Substitutions in a minibinder against DnaD

The target is DNA replication protein DnaD from Paenibacillaceae: MKPNDNDRKRVERALLAGMTAGTVAVPHLLLRYYHRMKLSELEVMLLIHILAFQENEKKDFPTHDEIQDRMTTPQDQVIEAIQKLVNSGVLRIEQEIDSVSDIQYERYNLRPMYEKIASCYAEDLLQKAARQAEAQRSEAQPGREKDVYSIFEAEFARPLTPMELETITSWLDRDGYKEELVLAALKEAVFAGKVHFRYVDRILLEWSRNRITTVEQAKEFTQKFRGNR

The starting binder, our first template, is: SEELARIIAEAREHLLRGLSRLLGDFDYRRLYDEFDEEDIASMSADEFIAYLEELRRMANSFKNPSNVAKMIKHILDWFIIQAEAL

Computed backbone of the complex, before any changes:
């Protein structure tokens, strides 16, 4: 016997309601930085629930019972965690006054949480800038530390497409060209004003057919054929 | 959008191929079949960027990265740029 159409539609409606009940956009950077903000997993879950109440249920100030109802944590621990979040400056409780009625009401403000996240992000950006400044000083010395893909991107003056990136990897891994030889071929393409992969590949193939495996050999080979200009 | 879905599909193909090569003899078509195309296709641009950044973090865990691992980092940068341009 087929399931009743009403029963099937009831199940389908319940499933759809569950799938469309909304989502909570957990800030990725909260997950990335909460350990540096000295937050426990309990405190992070508490912040996520407060965010969900505000965004999905439009409750600016859920009660402790309402919050605890969503957690496995005893209420006294929920209260203590809220107090700790407020005292540490991650969460703020604001009191609002309706300008018409003068009635006071409260809400949780998560802006301090976002401000601490931004501080962690800014610290990481400053560390990245310091490493880049150190790398620039190192680039004034012989033996710069760049990968072959970045060097190609610099000469092409654009990011390389995935297909172009795979071509470079194929030269190194499948065809077995030494990295310095691939870079020498790029240099020849730049000198010739023909900065495209087909031309670099043609140079590498020509060197391979002439048993050229070192940069010195490539230089001598190229000078013989370009010196007649 | 249609453009985002195209970018995600293109990224999936190249990343699965690159990951297959990184993991050795695995056929990239098997890795391609393991990704739920419906879940990835339903991602927002921000979710897709976060997914690509997580894959980049995994690729950066290698202490002596192979050429394939270096390539994957640049492929991820390419698709992040494409997604951000939307």
């Amino acid at each position: 016997m087929k399931p009743n159409d009403n029963d099937r539609k009831r199940v389908e409606r319940a499933l759809l309601a569950g799938m469309t009940a909304g989502t909570v956009a957990v800030p990725h950077l909260l997950l990335r930085y909460y350990h540096r903000m000295k937050l426990s997993e309990l405190e992070v879950m508490l912040l996520i629930h407060i965010l969900a109440f505000q965004e999905n249920e439009k409750k600016d100030f859920p009660t402790h019972d309402e919050i605890q109802d969503r957690m496995t944590t005893p209420q006294d621990q929920v209260i203590e965690a809220i107090q700790k979040l407020v005292n540490s400056g991650v969460l703020r409780i604001e009191q609002e006054i309706d300008s018409v009625s003068d009635i006071q009401y409260e809400r949780y403000n998560l802006r301090p949480m976002y401000e601490k996240i931004a501080s962690c992000y800014a610290e990481d950006l400053l560390q990245k800038a310091a490493r880049q400044a150190e790398a620039q000083r190192s680039e004034a010395q012989p033996g710069r530390e760049k990968d072959v893909y970045s060097i190609f991107e610099a000469e092409f003056a654009r990011p390389l497409t995935p297909m172009e990136l795979e071509t470079i990897t194929s030269w190194l891994d499948r065809d077995g060209y030494k990295e310095e030889l691939v870079l020498a071929a790029l240099k020849e393409a730049v000198f010739a004003g023909k900065v495209h992969f087909r031309y670099v590949d043609r140079i590498l193939l020509e060197w391979s057919r002439n048993r050229i495996t070192t940069v010195e050999q490539a230089k001598e080979f190229t000078q013989k054929f370009r010196g007649n200009r | 959008s249609e453009e985002l879905a195209r970018i995600i599909a293109e990224a999936r193909e190249h990343l699965l191929r690159g990951l297959s090569r990184l993991l050795g003899d695995f056929d990239y078509r098997r890795l391609y079949d393991e990704f739920d195309e419906e879940d990835i296709a339903s991602m927002s641009a921000d979710e897709f960027i976060a997914y690509l950044e997580e894959l980049r973090r995994m690729a950066n865990s290698f202490k002596n990265p192979s050429n394939v691992a270096k390539m994957i980092k640049h492929i991820l940068d390419w698709f992040i740029i494409q997604a951000e341009a939307l």

Every structure and binding outcome described here is computed, not measured.

Problem: His14, in binder helix 1, rests on target Pro162 and hydrogen-bonds to Glu166. Any binding penalty from H14F?

Solution: None; a large bonus is predicted, and this becomes the template. The pose shifts, and Phe14 lies against target Pro162, Met163 and Glu166. Covering this partly nonpolar patch probably outweighs the lost hydrogen bond.

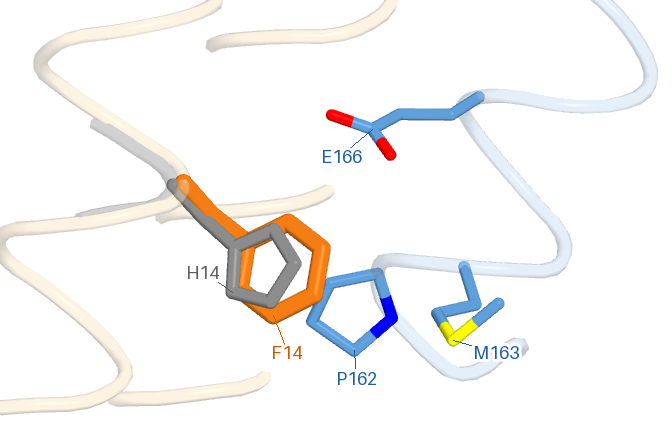
H14F, with the old side chain gray, the new one orange, and target Pro162, Met163 and Glu166 blue. Here and below, any dashes link polar atoms that lie close in one sampled model; a bond that most other predictions lack is treated as absent in the text.

Problem: Leu76, in binder helix 4, has no steady target contact. What's L76I likely to do to binding?

Solution: Likely enhance it, so the substitution is kept. Ile76 makes no steady contact either, but the binder shifts, bringing its Phe35, Asn67 and Ile81 against target Arg111, Asp173 and Pro159, respectively. The benefit seems indirect.

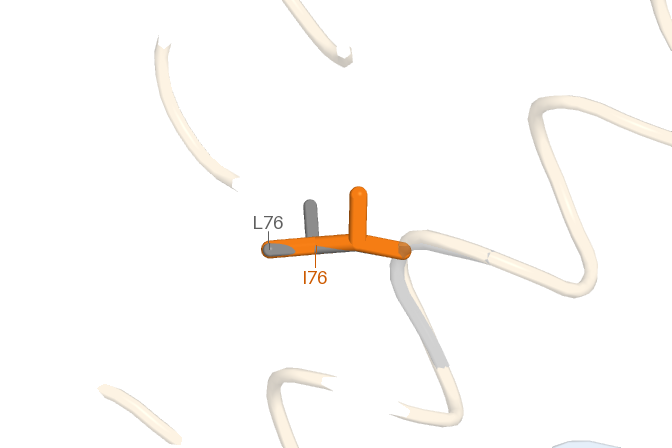
L76I, with no target residue close enough to show.

Problem: Binder Phe26, in helix 2, touches target Tyr114. Binder Asn67, in helix 4, meets target Leu172, hydrogen-bonds to Asp173 and makes a backbone hydrogen bond with Tyr149. Could F26I/N67Y weaken the interaction?

Solution: Yes, it likely weakens it greatly. No reliable pose emerges. Tyrosine may be too bulky for the asparagine's niche, though this step cannot separate the two substitutions.

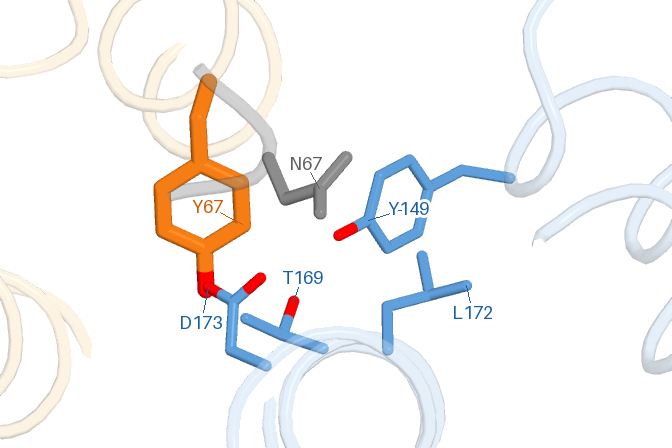
N67Y beside target Tyr149, Thr169, Leu172 and Asp173.

Problem: Binder Phe35, in helix 2, leans on target Arg111, while binder Asn67 bonds to target Tyr149 and Asp173. Is F35E/N67V likely to make the binder stickier?

Solution: No, likely far less sticky, and its placement becomes uncertain. Valine's side chain cannot hydrogen-bond, a plausible cause, although Glu35 may contribute.

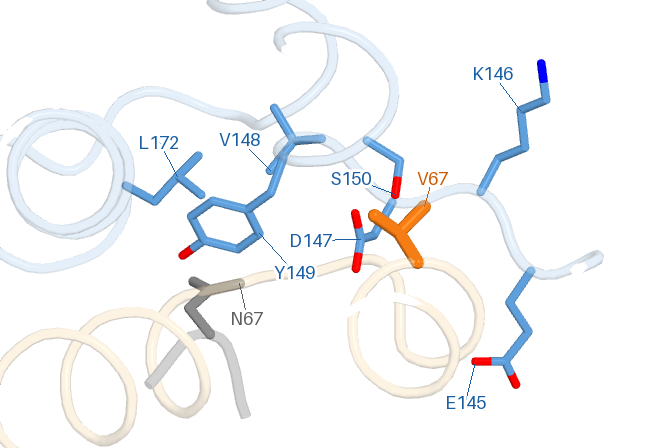
N67V near target Asp147, Tyr149, Ser150 and Leu172.

Problem: His74, in binder helix 4, hydrogen-bonds to target Asp147 and touches Tyr149, Ser150 and Leu165. Any binding penalty from H74F?

Solution: Yes, a large predicted penalty. In a shifted pose, Phe74 keeps those neighbors and adds target Glu153, but loses the hydrogen bond. The exchange that helps at position 14 apparently fails here because these acidic surroundings favor a polar ring.

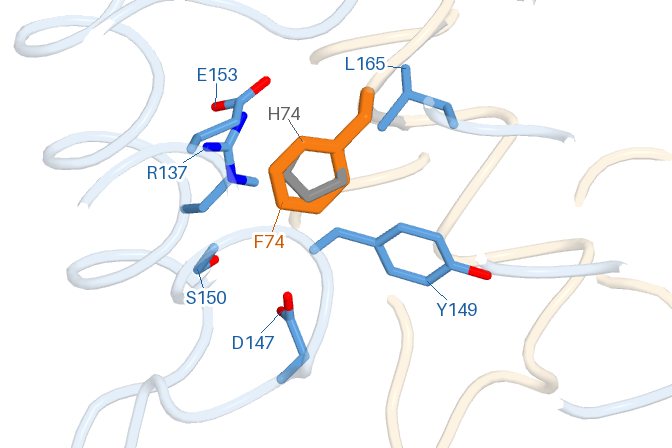
H74F among target Asp147, Tyr149, Ser150, Glu153 and Leu165.

Problem: Glu84, near the end of binder helix 4, has no lasting target partner. What's E84R likely to do to binding?

Solution: Likely nothing, and the template stays. Arg84 also lacks a partner, which probably explains why reversing the charge is tolerated. Binder Phe62 newly touches target Ala129, without evident benefit.

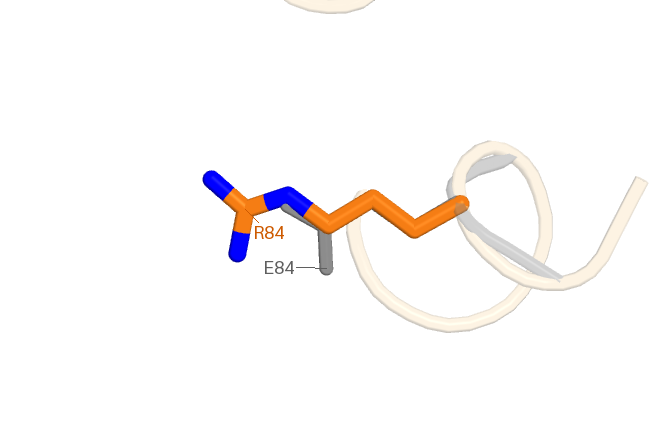
E84R, with no target residue near enough to draw.

Problem: Binder Asn67 bonds to target Tyr149 and Asp173 beside Leu172. Could N67L alone weaken the interaction?

Solution: Yes, it likely weakens it severely, leaving no dependable pose. Leucine is similar in size but nonpolar, which points to lost hydrogen bonding and fits the earlier tyrosine and valine results.

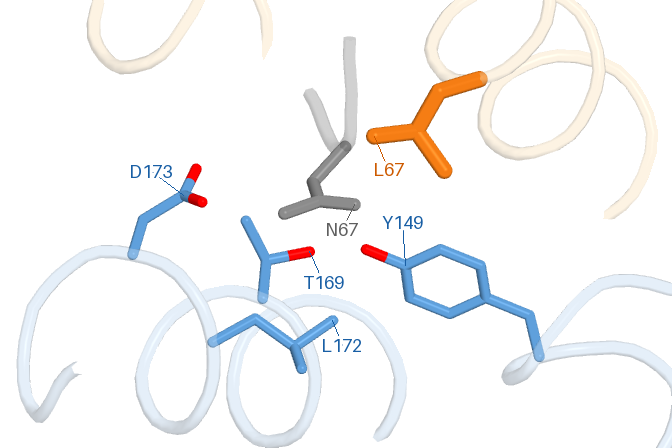
N67L beside target Tyr149, Thr169, Leu172 and Asp173.

Problem: Arg57, in binder helix 3, has no steady target contact; Lys70, in helix 4, lies against target Tyr149. Is R57F/K70E likely to make the binder stickier?

Solution: No, likely much less sticky, with no convincing placement. Glu70 may be repelled by nearby target acids, but this pair alone cannot assign blame.

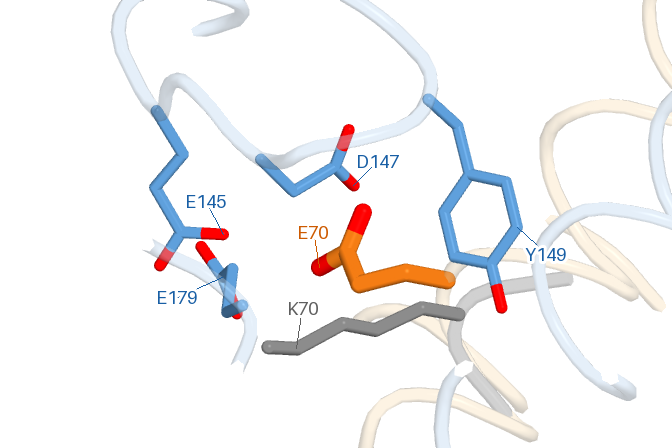
K70E near target Glu145, Asp147, Tyr149 and Glu179.

Problem: Arg30, in binder helix 2, hydrogen-bonds to target Gln54. Trp78, in binder helix 4, covers target Pro159, Leu160, Thr161 and Pro162. Any binding penalty from R30W/W78I?

Solution: Yes, a heavy one is predicted. The pose shifts and Trp30 meets target Arg131. Ile78 reaches target Leu165 but gives up Pro159 and Leu160, while binder Ile75 loses its contacts. Poorer coverage of the target loop is a plausible cause, though either substitution could matter.

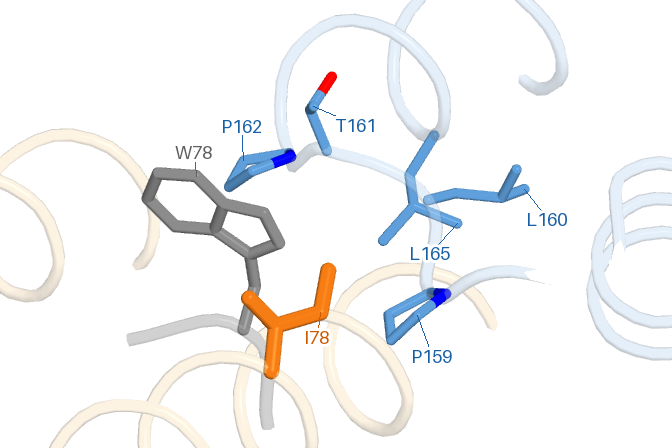
W78I with target Pro159 through Pro162 and Leu165.

Problem: Binder Lys70 rests on target Tyr149. What's K70E likely to do to binding by itself?

Solution: Likely diminish it sharply. No trustworthy pose remains, so this substitution is damaging even without R57F. A negative charge probably sits badly near target Glu145, Asp147 and Glu179.

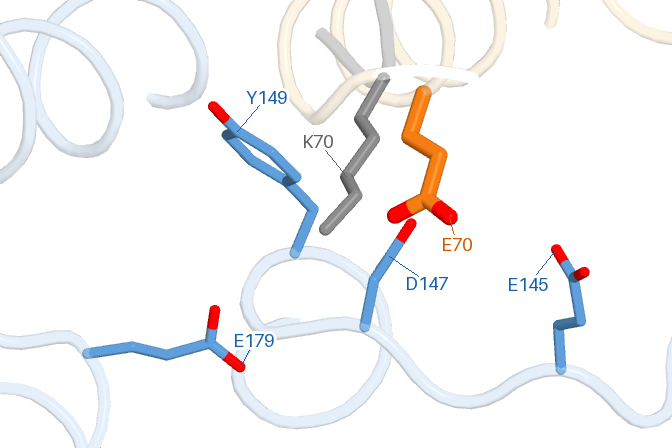
K70E with target Glu145, Asp147, Tyr149 and Glu179.

Problem: Leu31, in binder helix 2, touches target Arg111. Could L31F weaken the interaction?

Solution: Yes, it likely weakens it. The pose moves, Phe31 finds no steady partner, and binder Phe35 also leaves target Arg111. The larger ring may fit this spot poorly.

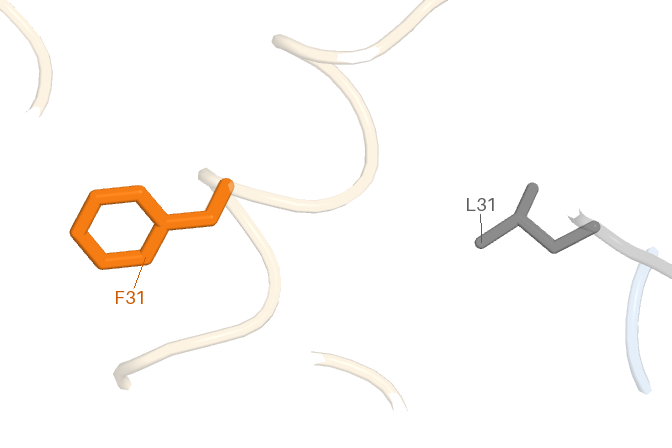
L31F, with no target residue close enough to show.

Problem: Arg56, in binder helix 3, makes no lasting target contact; Ile75, in helix 4, sits on target Pro162 and Leu165. Is R56Q/I75M likely to make the binder stickier?

Solution: Yes, likely far stickier, and both substitutions enter the template. In a shifted pose, Met75 keeps those contacts and reaches target Glu166, while Gln56 has no steady partner and binder Phe35 leaves target Arg111. Methionine's flexible length may improve the fit, but its contribution is not isolated.

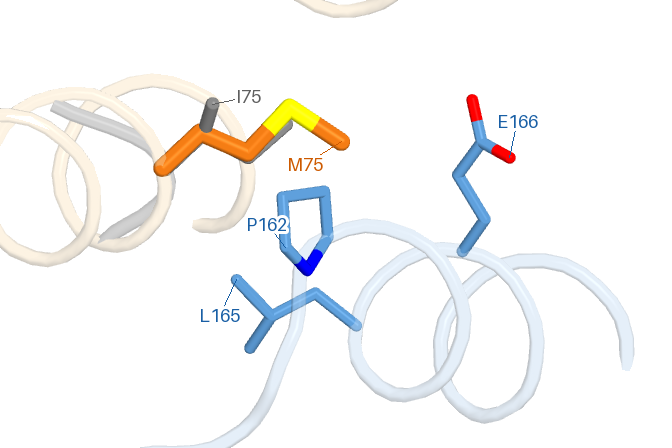
I75M against target Pro162, Leu165 and Glu166.

Problem: Binder Phe14 covers target Pro162, Met163 and Glu166, and binder Lys70 touches target Tyr149. Any binding penalty from F14L/K70R?

Solution: Yes, a large one is expected. Leu14 retains only target Pro162. Arg70 adds contact with target Asp147 and a salt bridge to Glu179, but the binder shifts and its Arg21 loses a salt bridge to target Asp173. These losses may outweigh the new pairing.

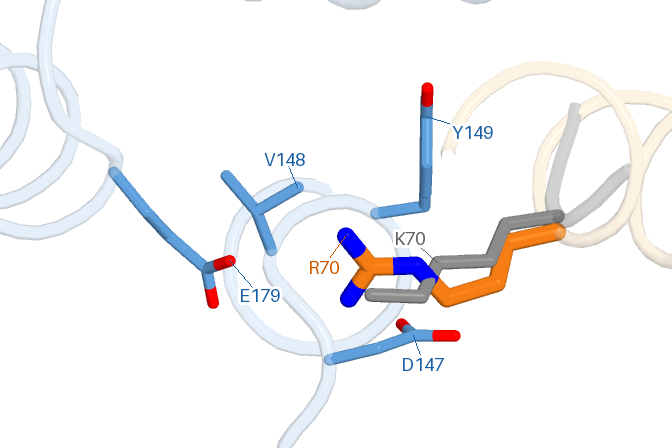
K70R near target Asp147, Val148, Tyr149 and Glu179.

Problem: Met71, in binder helix 4, nestles among target Tyr149, Leu165, Glu166 and Thr169. What's M71A likely to do to binding?

Solution: Likely diminish it greatly. Ala71 reaches only target Tyr149, and as the pose shifts, binder Met75 loses target Leu165 and Glu166. Alanine probably leaves a hollow at the center of the interface.

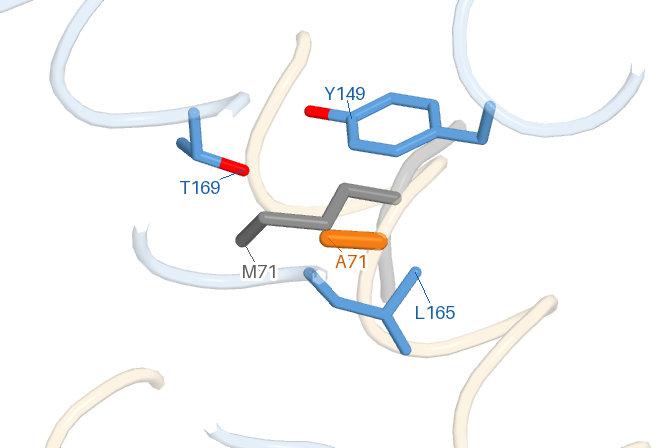
M71A with target Tyr149, Leu165 and Thr169.

Problem: Binder Lys70 and Met71 share target Tyr149, with Met71 also meeting target Leu165, Glu166 and Thr169. Could K70R/M71Q weaken the interaction?

Solution: Yes, it likely weakens it. In the shifted pose, Gln71 keeps most of the packing and hydrogen-bonds to target Thr169, while Arg70 pairs with target Glu179. The contacts do not explain the decline; burying a polar amide may be costly, or arginine may itself hurt.

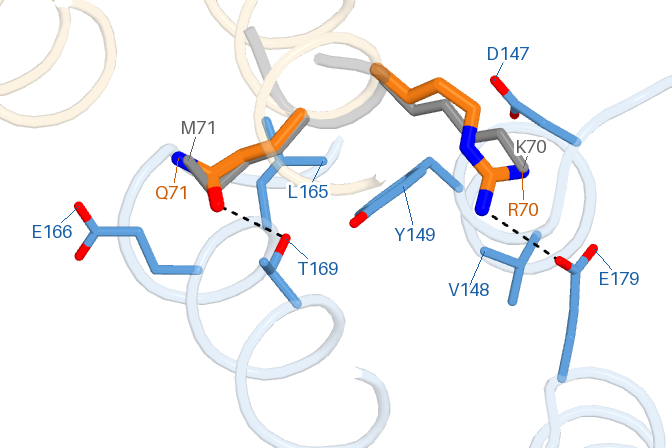
K70R/M71Q among target Asp147, Tyr149, Leu165, Glu166, Thr169 and Glu179.

Problem: Binder Phe14 lies on target Pro162, Met163 and Glu166; Phe79, in binder helix 4, shares that proline. Is F14Y/F79Y likely to make the binder stickier?

Solution: No, likely far less sticky. Both rings keep their partners, though the pose shifts and binder His74 packs less closely against target Asp147. The contacts explain little; one or both hydroxyls may be awkward to bury.

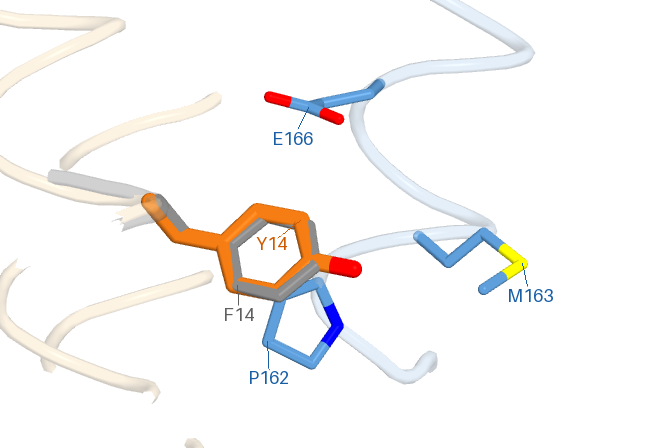
F14Y against target Pro162, Met163 and Glu166.

Problem: Binder Trp78 spans target Pro159 through Pro162. Any binding penalty from W78V?

Solution: Yes, a steep one is predicted, with no reliable pose. Valine is probably too small to replace the broad ring, consistent with the earlier isoleucine variant.

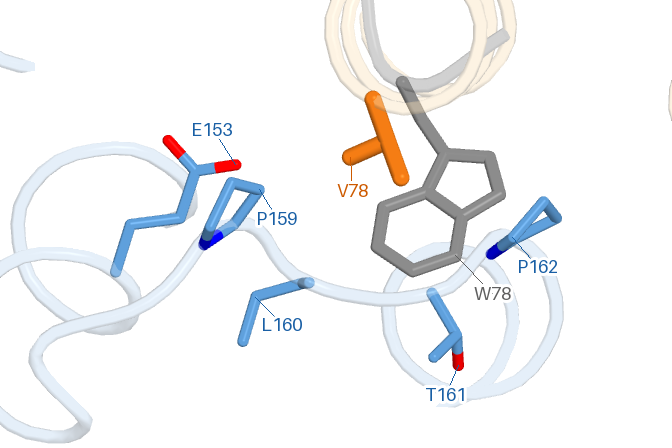
W78V near target Glu153 and Pro159 through Pro162.

The best design carries H14F/R56Q/I75M/L76I and is predicted to bind far better than the start, with a confidently modelled interface: SEELARIIAEAREFLLRGLSRLLGDFDYRRLYDEFDEEDIASMSADEFIAYLEELQRMANSFKNPSNVAKMIKHMIDWFIIQAEAL

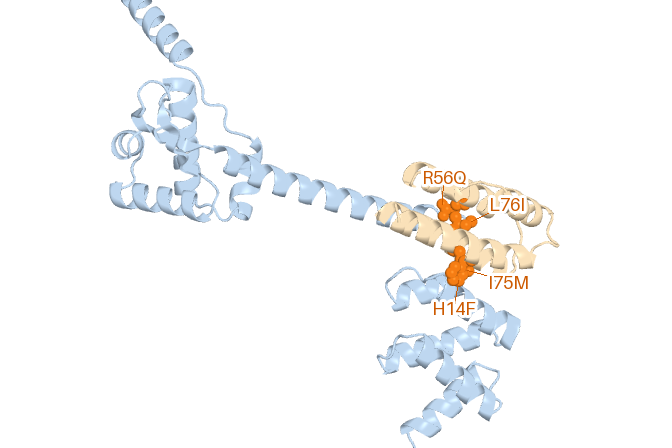
The final complex, with the target pale blue, the binder pale orange, and side chains that differ from the start as orange spheres.

The predictions favor a binder whose helices 1 and 4 cover the surface around target Pro162 and Leu165 with large nonpolar side chains: phenylalanine at 14, methionine at 71 and tryptophan at 78, supported by Phe79 and Ile81. Methionine at 75 also appears favorable, though it is tested only alongside R56Q.

Around that core, they favor polar partners for the target's acids. Binder Asn67 hydrogen-bonds to target Tyr149 and Asp173, and binder His74 to target Asp147. Binder Arg17 and Arg21 pair with target Glu166 and Asp173, and binder Lys70 rests on target Tyr149.

They argue against smaller side chains at binder positions 14, 71 and 78, nonpolar ones at 67 and 74, glutamate at 70, phenylalanine at 31, and tyrosines at 14 and 79 together. A new salt bridge from Arg70 does not lift predicted binding to the template's level in either variant that also alters the nonpolar core.